# Designing a minibinder for a bacterial DNA methyltransferase

The target is a bacterial methylated-DNA--protein-cysteine methyltransferase, an enzyme that repairs DNA by moving an alkyl group from a damaged base onto its own cysteine. The site spans two helical surfaces and the neighbouring strands and loops, and a 74-residue minibinder meets it with two helices.

Target sequence: MNEMHLLDLPSPVGIIEIAGNAESVHSILFTDRNEPQHLLAAETPEPLKQCAQQLDEYFKGERTDFDLPLYSIGTPFQQEVWQALMEVEYAKTASYKDIAVAIGRDKAVRAVGSANSKNKLTIVVPCHRVIGSNGTLTGYAGTLERKEWLLAHERAVNEQSKLI

Starting binder: MTKEEREELIYEMVKVAREYYREFSERFPIEEREKIYKNYQPEYMALRRELLEEKITIEEFKERLKKLVEKYLQ

Modelled complex:
């Protein structure tokens, strides 16, 4: 009942590891694995199955919002940041300063960036939609490339929906 | 390559990759994808890396990805 389970979802950005229990999804994290290790099983909790299905729909371009039971642990400040991330619309972006202003802490831009980087519920809590004036990553670090992929994906889906 | 050129390259890559992801996901429910993705995923990620490192063009990426996908959808 509170036993933690894992489920791997192959995706265009690599293998995604979903973790959670019978009550909620606890994390959605990118991995560097080349093949899934945590397979769907009879005992896989429903929140993880729902998460995998909704992420599958997201990558197909069929889903823009998520409806999942989520669990997060963090400081009150981190939770304020993550809640503000949820307000950044699909295919839109915000700066770290925009988030700091939104939570009433306009001087806390670096701390917002730190909280954003500690988000354990990637994609669903859309940390990829928050961008800086300079990326903090150089070269081909996996996090930067995955952010770029997700932003381009949402742009492409949004632009395709306008072709009528 | 400039920032704008990289963004456009990634945008084109994403459009192609999404269509093949759709084909795989329609063909193979999540519980059946292990065998396909064990071999497909490393080859796809290597091809993606070659594109982003400018070792191949977007046209070469599209052609090689199509052949790769056809191998696994047969």
């Amino acid at each position: 009942m509170n036993e933690m389970h894992l489920l791997d979802l192959p995706s265009p950005v690599g293998i995604i590891e979903i973790a959670g229990n019978a009550e909620s999804v606890h994390s959605i994290l990118f991995t560097d694995r080349n093949e899934p290790q945590h397979l769907l099983a009879a005992e896989t909790p429903e929140p993880l199955k729902q998460c995998a299905q909704q992420l599958d729909e997201y990558f197909k371009g069929e889903r823009t919002d998520f409806d999942l039971p989520l669990y997060s642990i963090g400081t009150p400040f981190q939770q304020e940041v993550w809640q503000a991330l949820m307000e950044v619309e699909y295919a839109k972006t915000a700066s770290y300063k925009d988030i700091a202003v939104a939570i009433g802490r306009d001087k806390a831009v670096r701390a917002v960036g730190s909280a954003n980087s500690k988000n354990k519920l990637t994609i669903v809590v859309p940390c990829h939609r928050v961008i800086g004036s300079n990326g903090t990553l150089t070269g081909y670090a996996g996090t930067l490339e995955r952010k770029e992929w997700l932003l381009a994906h949402e742009r492409a889906v949004n632009e395709q929906s306008k072709l009528i | 390559m400039t920032k704008e050129e990289r963004e456009e390259l990634i945008y084109e890559m994403v459009k192609v990759a999404r269509e093949y992801y759709r084909e795989f996901s329609e063909r193979f429910p999540i519980e059946e994808r292990e065998k396909i993705y064990k071999n497909y995923q490393p080859e796809y990620m290597a091809l993606r890396r070659e594109l982003l490192e400018e070792k191949i063009t977007i046209e070469e990426f599209k052609e090689r990805l199509k052949k790769l996908v056809e191998k696994y959808l047969q």

All structures and effects on binding described here come from computation rather than experiment. Each mutant is built from, and compared with, the best design so far, called the reference. Replaced residues always belong to the binder, and the partners they contact belong to the target.

## 1. Arg18His and Arg48Glu

Arg18, in the first helix, rests against target Lys60, His153 and Val157 and hydrogen-bonds to Gln160. Arg48, in the second, grazes Pro12, Glu145, Arg146 and Trp149. What follows from replacing both?

Prediction: The pair is deleterious. His18 keeps only Lys60, bonding to its backbone, and Glu48 just brushes Trp149. A negative charge near target Glu145 may be unwelcome, though neither replacement is tested alone.

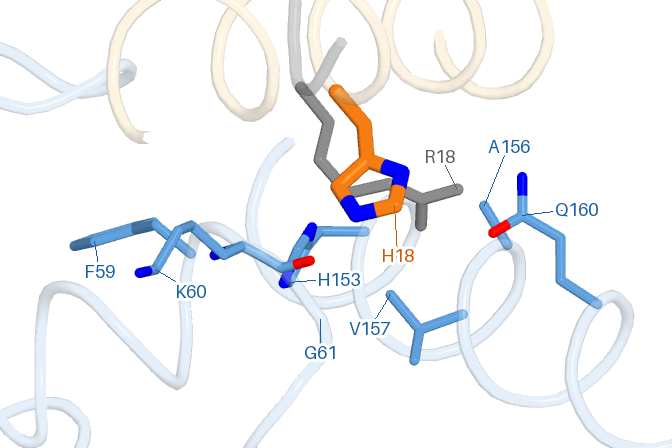
Arg18His near Lys60, His153 and Gln160, with the old side chain gray, the new one orange and target residues blue. Throughout, dashed lines are the polar contacts of just the one model drawn; the text goes by what most predictions agree on, which may be fewer bonds.

## 2. Ile10Val and Arg18Glu

Ile10, in the first helix, leans on target Glu148. What if it shrinks while Arg18 reverses its charge?

Prediction: The change is neutral. Val10 still reaches Glu148, Glu18 hydrogen-bonds to His153, and binder Met13, Ala17 and Arg48 settle against target Trp149. These contacts may offset those the arginine made.

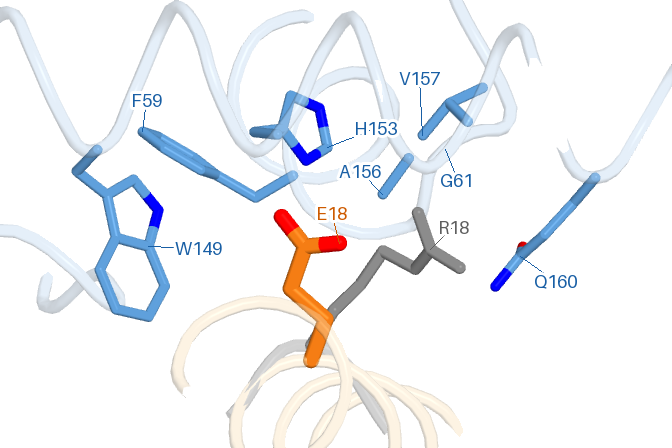
Arg18Glu near target His153, Val157 and Gln160.

## 3. Glu8Leu and Val14Ile

In the first helix, Glu8 forms a salt bridge with target Arg155, and Val14 nestles against Trp149, Ala152 and His153. How do leucine and isoleucine fare?

Prediction: The mutant is far less likely to bind, by the model, which cannot place it reliably. The missing salt bridge or crowding at position 14 could be responsible.

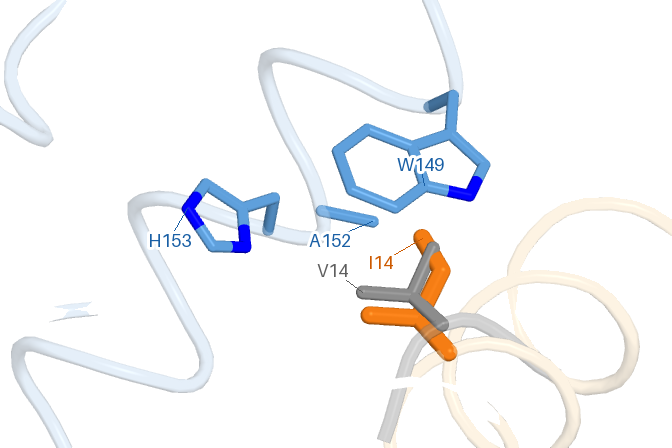
Val14Ile beside target Trp149, Ala152 and His153.

## 4. Arg6Gln and Tyr21His

Also in the first helix, Arg6 pairs with target Glu148, while Tyr21 touches Ser11, Pro12, Phe59 and Lys60 and hydrogen-bonds to Asp56. What do shorter side chains do here?

Prediction: They bring a large loss. Gln6 hardly reaches Glu148, and His21 retains only Pro12. Histidine is probably too small to bridge the target's loop and helix, and the lost salt bridge may add to the cost.

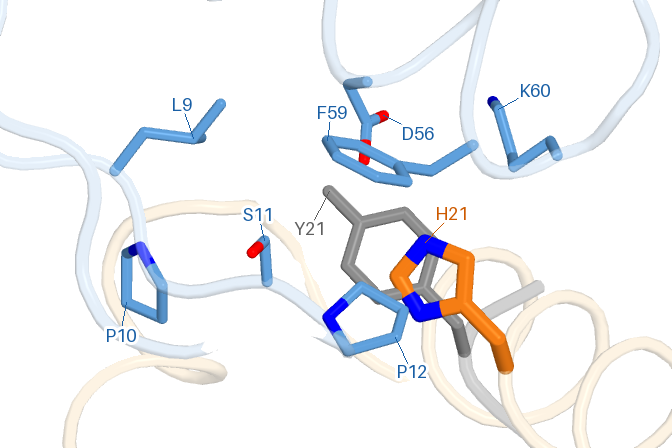
Tyr21His among target Pro12, Asp56, Phe59 and Lys60.

## 5. Arg18Glu and Tyr44Arg

Tyr44, in the second helix, lies against target Pro12 and bonds to its backbone. What happens when it becomes arginine, with Arg18 again giving up its contacts around His153 and Gln160 to a glutamate?

Prediction: The replacements are harmless. Glu18 bonds to His153, and Arg44 to the backbone of Ser11. One backbone bond seems able to stand in for another.

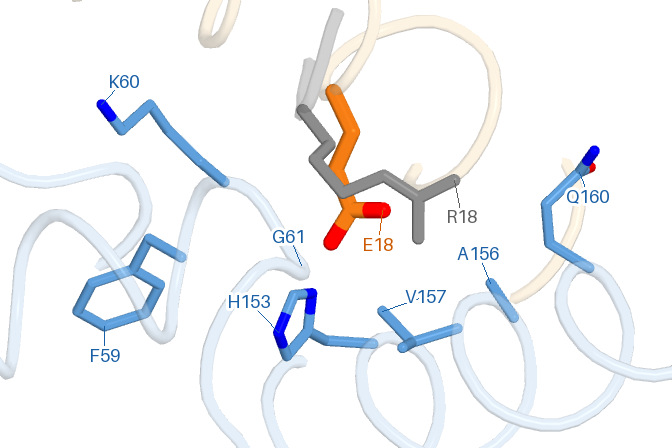
Arg18Glu with target Lys60, His153 and Gln160.

## 6. Ile10Val and Ile30Leu

Ile10 touches target Glu148, and Ile30, in the second helix, touches Leu9 and Ala52. Does reshaping these hydrophobic side chains matter?

Prediction: There is no appreciable gain or loss. Val10 holds its contact and Leu30 shifts to Leu40, apparently trading one nonpolar surface for another.

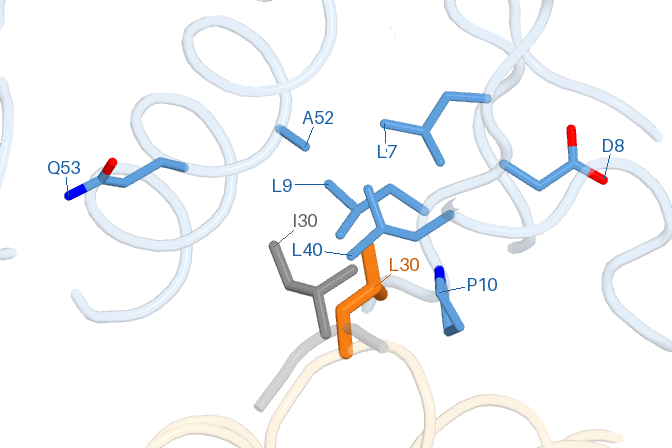
Ile30Leu near target Leu9, Leu40 and Ala52.

## 7. Arg22Pro and Gln41Ile

Arg22, in the first helix, lies along target Lys60 and bonds to its backbone. Gln41, in the second, bonds to the backbone of Ser11. What is the effect of two nonpolar replacements?

Prediction: They are strongly deleterious. Both hydrogen bonds vanish, Ile41 finds no lasting partner, and binder Arg18 slips off Lys60 and His153. Proline, lacking a backbone NH, plausibly distorts the first helix, though Ile41 may contribute.

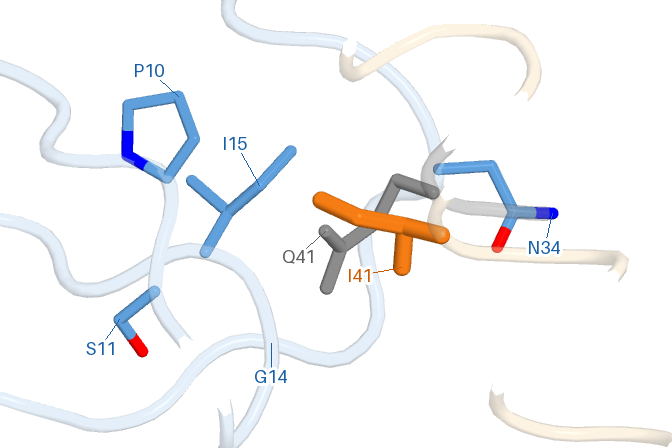
Gln41Ile near target Ser11, Gly14 and Ile15.

## 8. Arg22Thr and Glu26Asp

Arg22 contacts target Lys60, and Glu26, one turn along, sits near the similarly charged Glu62. What comes of shortening both?

Prediction: The result is a gain, and this mutant becomes the reference. Thr22 still touches Lys60, while Asp26 forms a salt bridge with it. Trading repulsion for attraction is a likely reason, and removing arginine from beside a lysine may also help.

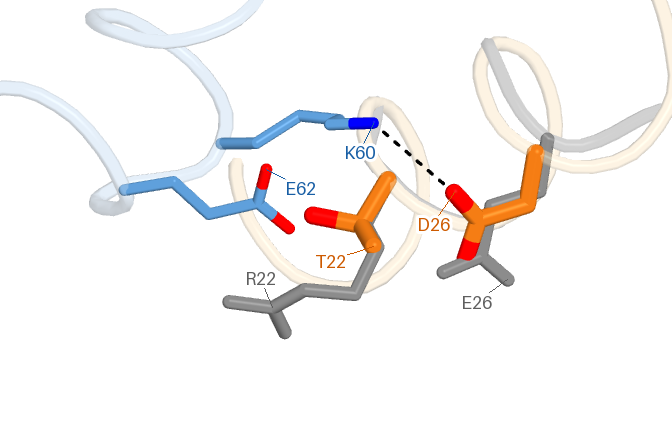
Arg22Thr and Glu26Asp beside target Lys60 and Glu62.

## 9. Ile10Val and Lys35Glu

Ile10 meets target Glu148, whereas Lys35, in the second helix, has no regular partner. What does a charge reversal at 35 do alongside the valine?

Prediction: Binding is about as likely as before, by the model. Val10 keeps Glu148, and Glu35 on the binder stays clear of the target, which probably makes its charge unimportant.

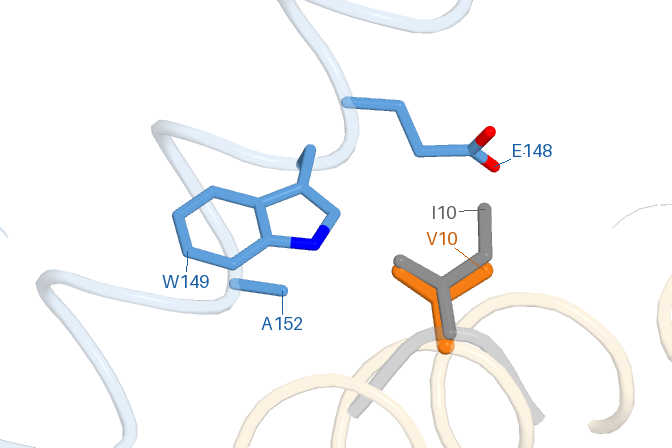
Ile10Val near target Glu148, Trp149 and Ala152.

## 10. Tyr44Val and Leu52Arg

Tyr44 contacts target Pro12, and Leu52, further along the second helix, touches Glu145. How does the interface respond to valine and arginine?

Prediction: The outcome is neutral. Val44 loses contact, and Arg52 forms a salt bridge with Glu145 while binder Arg48 loses its own. The bridge seems merely to move.

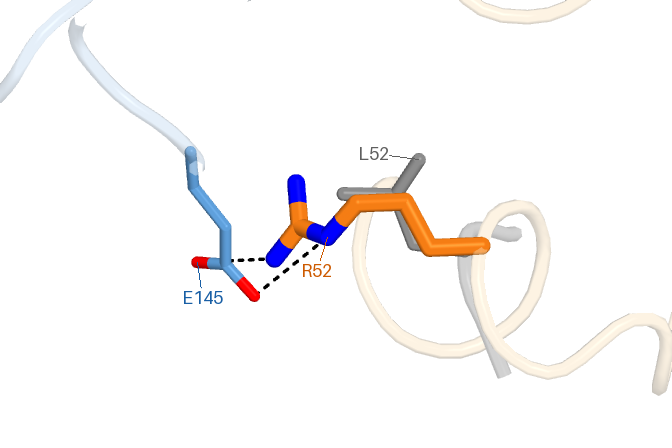
Leu52Arg beside target Glu145.

## 11. Ile10Val and Tyr37Arg

Ile10 rests on target Glu148, and the ring of Tyr37, in the second helix, on Pro10. What if these become valine and arginine?

Prediction: The mutant is on a par with the reference. Val10 keeps its partner, but Arg37 has none. The ring appears dispensable, perhaps offset by new contacts from binder Ile30 and Gln41.

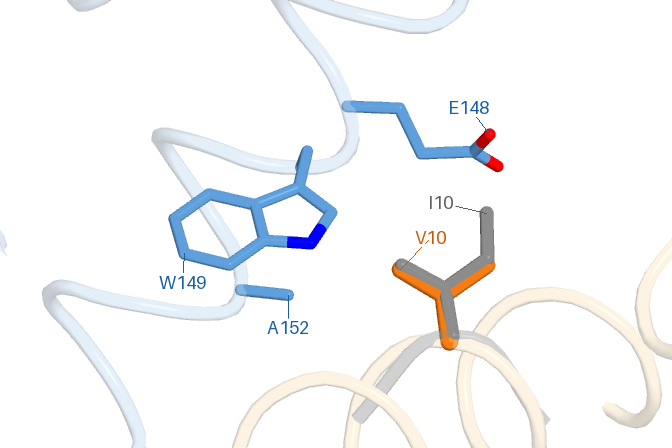
Ile10Val with target Glu148 and Trp149.

## 12. Lys3Pro and Glu7Phe

Near the binder's N-terminus, Lys3 skims target Asn134 and Gly135, and Glu7 skims Arg155. What do proline and an aromatic ring offer?

Prediction: They are neither helpful nor harmful. Pro3 makes no lasting contact, and Phe7 lies against Leu151, Ala152 and Arg155. The contacts do not explain why this added surface brings no gain.

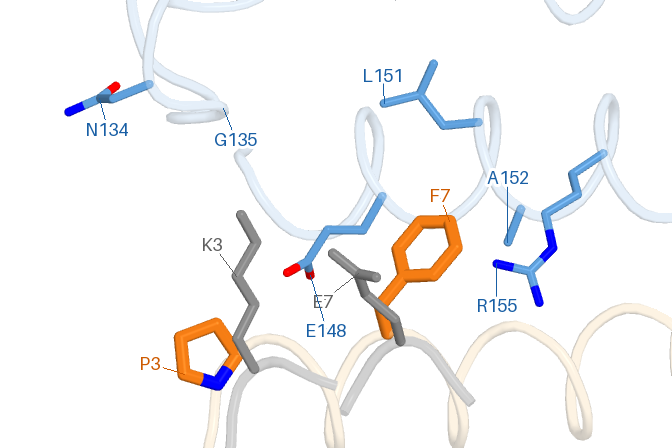
Glu7Phe and Lys3Pro near target Asn134, Gly135, Leu151 and Arg155.

## 13. Ala17Asp and Gln41Leu

Ala17, in the first helix, only grazes target Trp149, and Gln41 bonds to the Ser11 backbone. What if the first turns polar and the second nonpolar?

Prediction: The pair is beneficial and is carried into a new reference. Asp17 hydrogen-bonds to Trp149, presumably through the indole NH, and Leu41 covers Gly14 and Ile15. Either could explain the gain. Leucine's success also points toward proline in mutant 7, although isoleucine differs in shape.

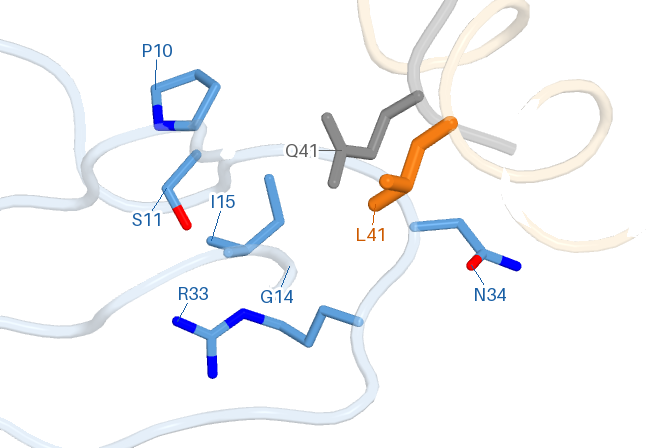
Gln41Leu near target Ser11, Gly14 and Ile15.

## 14. Ser25Arg and Tyr37Trp

Ser25, in the first helix, bonds to target Asp56 and touches Lys60, while Tyr37 sits on Pro10. How do larger residues fare?

Prediction: They are very harmful. Arg25 forms salt bridges with Glu57 and Glu62 but comes close to the positive Lys60, and Trp37 touches Pro10 and Ser11. Binder Tyr21 loses Ser11 and Lys60, suggesting that the added bulk displaces it.

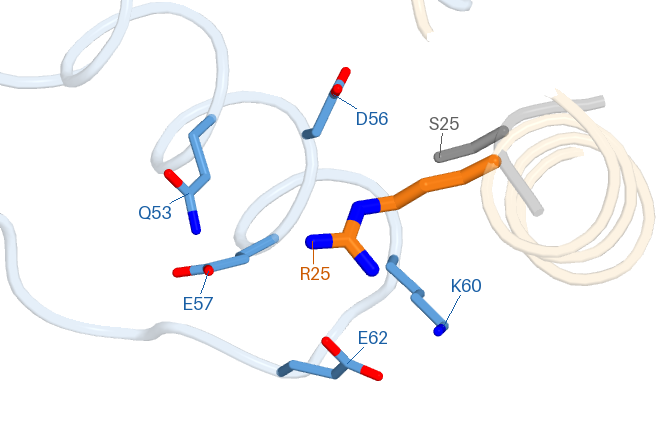
Ser25Arg among target Asp56, Glu57, Lys60 and Glu62.

## 15. Tyr11Phe and Arg48Gln

Tyr11, in the first helix, lies across target Arg155, Ala156 and Glu159, hydrogen-bonding to the last. Arg48 now bonds to the Pro12 backbone. What does removing a hydroxyl and a charge do?

Prediction: The effect is neutral. Phe11 keeps the ring contacts and Gln48 the backbone bond, so neither the hydroxyl nor the charge seems essential.

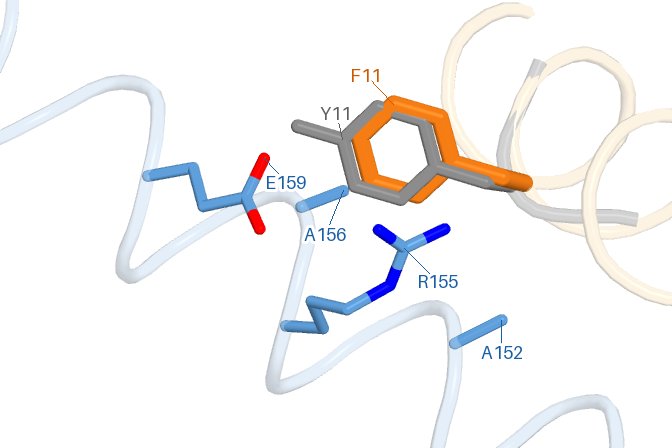
Tyr11Phe against target Arg155, Ala156 and Glu159.

## 16. Asp17Ala and Glu31Ile

Asp17 bonds to target Trp149, and Glu31, in the second helix, brushes Leu40. What happens without these two acids?

Prediction: Binding becomes less likely, by the model. Ala17 touches Trp149 without a hydrogen bond, and Ile31 still only brushes Leu40. This suggests that the aspartate's bond matters, though Ile31 cannot be ruled out.

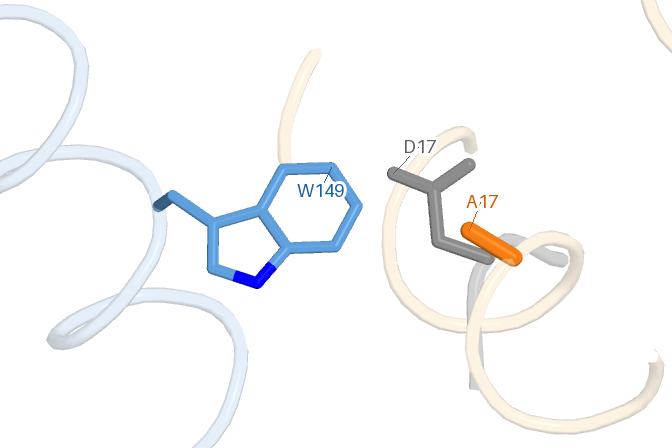
Asp17Ala beside target Trp149.

## 17. Ile30Leu and Glu34Gln

Ile30 now touches target Leu9, and Glu34, one turn along, touches Pro36 and Leu39. What do two conservative replacements achieve?

Prediction: They are helpful, and both enter the reference. Leu30 moves to Leu7. Gln34 adds Pro10 and hydrogen-bonds to the backbones of Asp8, His38 and Leu40. Its amide, which can donate hydrogen bonds where a carboxylate cannot, is the likelier cause, since Leu30 gave no gain in mutant 6.

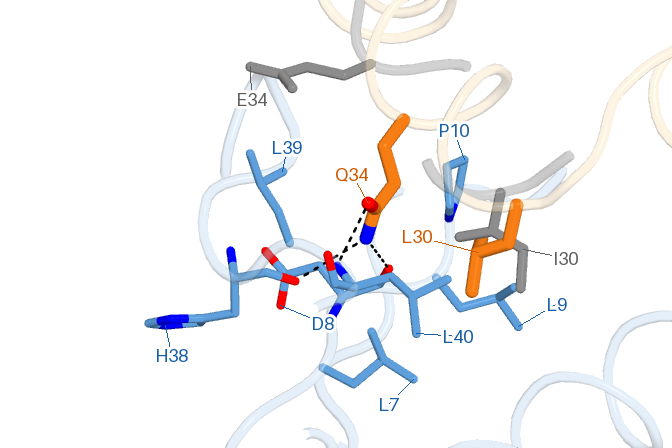
Glu34Gln and Ile30Leu near target Leu7, Asp8, His38 and Leu40.

## 18. Arg33Ile and Pro42Ala

In the second helix, Arg33 forms a salt bridge with target Asp56, and Pro42 lightly touches Asn34. What is the effect of isoleucine and alanine?

Prediction: Both together are harmless. Ala42 stays off the target, while Ile33 meets Pro10, a nonpolar contact that may compensate for the bridge.

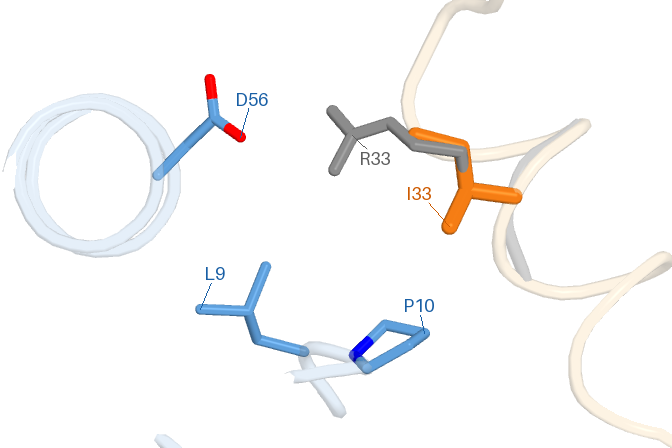
Arg33Ile near target Pro10 and Asp56.

## 19. Val14Ala and Arg18Gly

Val14 contacts target Trp149, Ala152 and His153, and Arg18 reaches Lys60, His153, Val157 and Gln160. What if both are cut back?

Prediction: Little changes overall. Ala14 keeps Trp149 and Ala152, and Gly18 only grazes Phe59. Arg18 thus appears dispensable despite its reach, which hints at Glu48 as the problem in mutant 1.

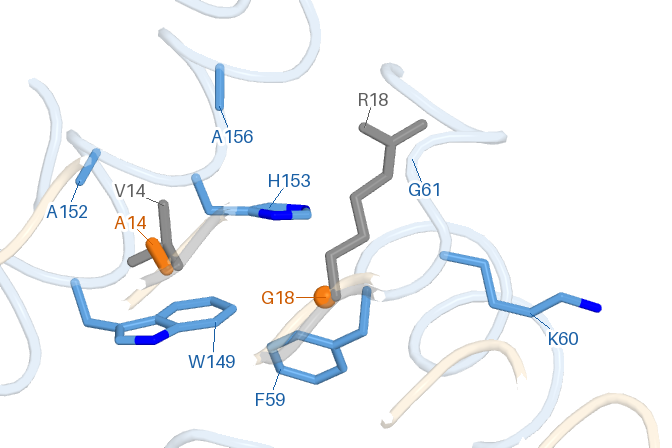
Val14Ala and Arg18Gly near target Phe59, Trp149, Ala152 and His153.

## The resulting design

The best design is mutant 17, which carries Ala17Asp, Arg22Thr, Glu26Asp, Ile30Leu, Glu34Gln and Gln41Leu. By the model, it is far more likely to bind than the starting design, and its interface is predicted with confidence.

Final binder: MTKEEREELIYEMVKVDREYYTEFSDRFPLEERQKIYKNYLPEYMALRRELLEEKITIEEFKERLKKLVEKYLQ

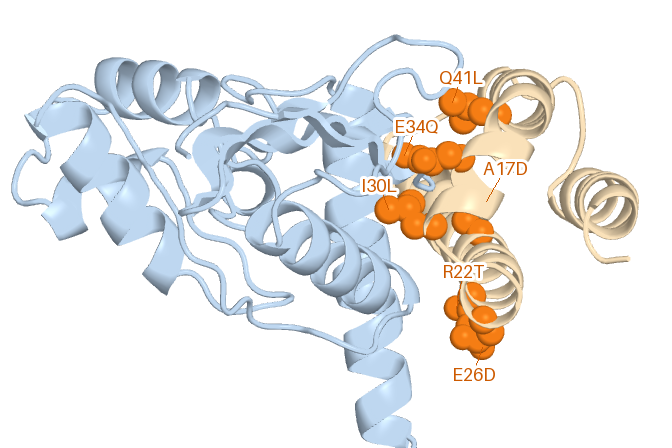
The whole final complex, with the target pale blue, the binder pale orange and side chains that differ from the start as orange spheres.

## What this target wants

Because replacements come in pairs, individual roles remain inferences. On the binder's first helix, the predictions favor a small nonpolar residue at 14 and a hydrogen-bond acceptor at 17, both facing target Trp149. They favor tyrosine at 21, between target Pro12 and Asp56, and short side chains around target Lys60: Ser25, Thr22 and the acidic Asp26. Binder Arg6 and Glu8 supply salt bridges that look worth keeping.

On the second helix, they favor an amide at 34 to engage the target's backbone, leucine at 41 against target Gly14 and Ile15, and a nonpolar residue at 30. Binder positions 10, 18, 33, 35 and 44 accept substitutions with little predicted effect.

The changes to avoid, each seen in a predicted loss, are proline at 22, histidine at 21, extra bulk at 14, 25 or 37, and an acid at 48 near target Glu145.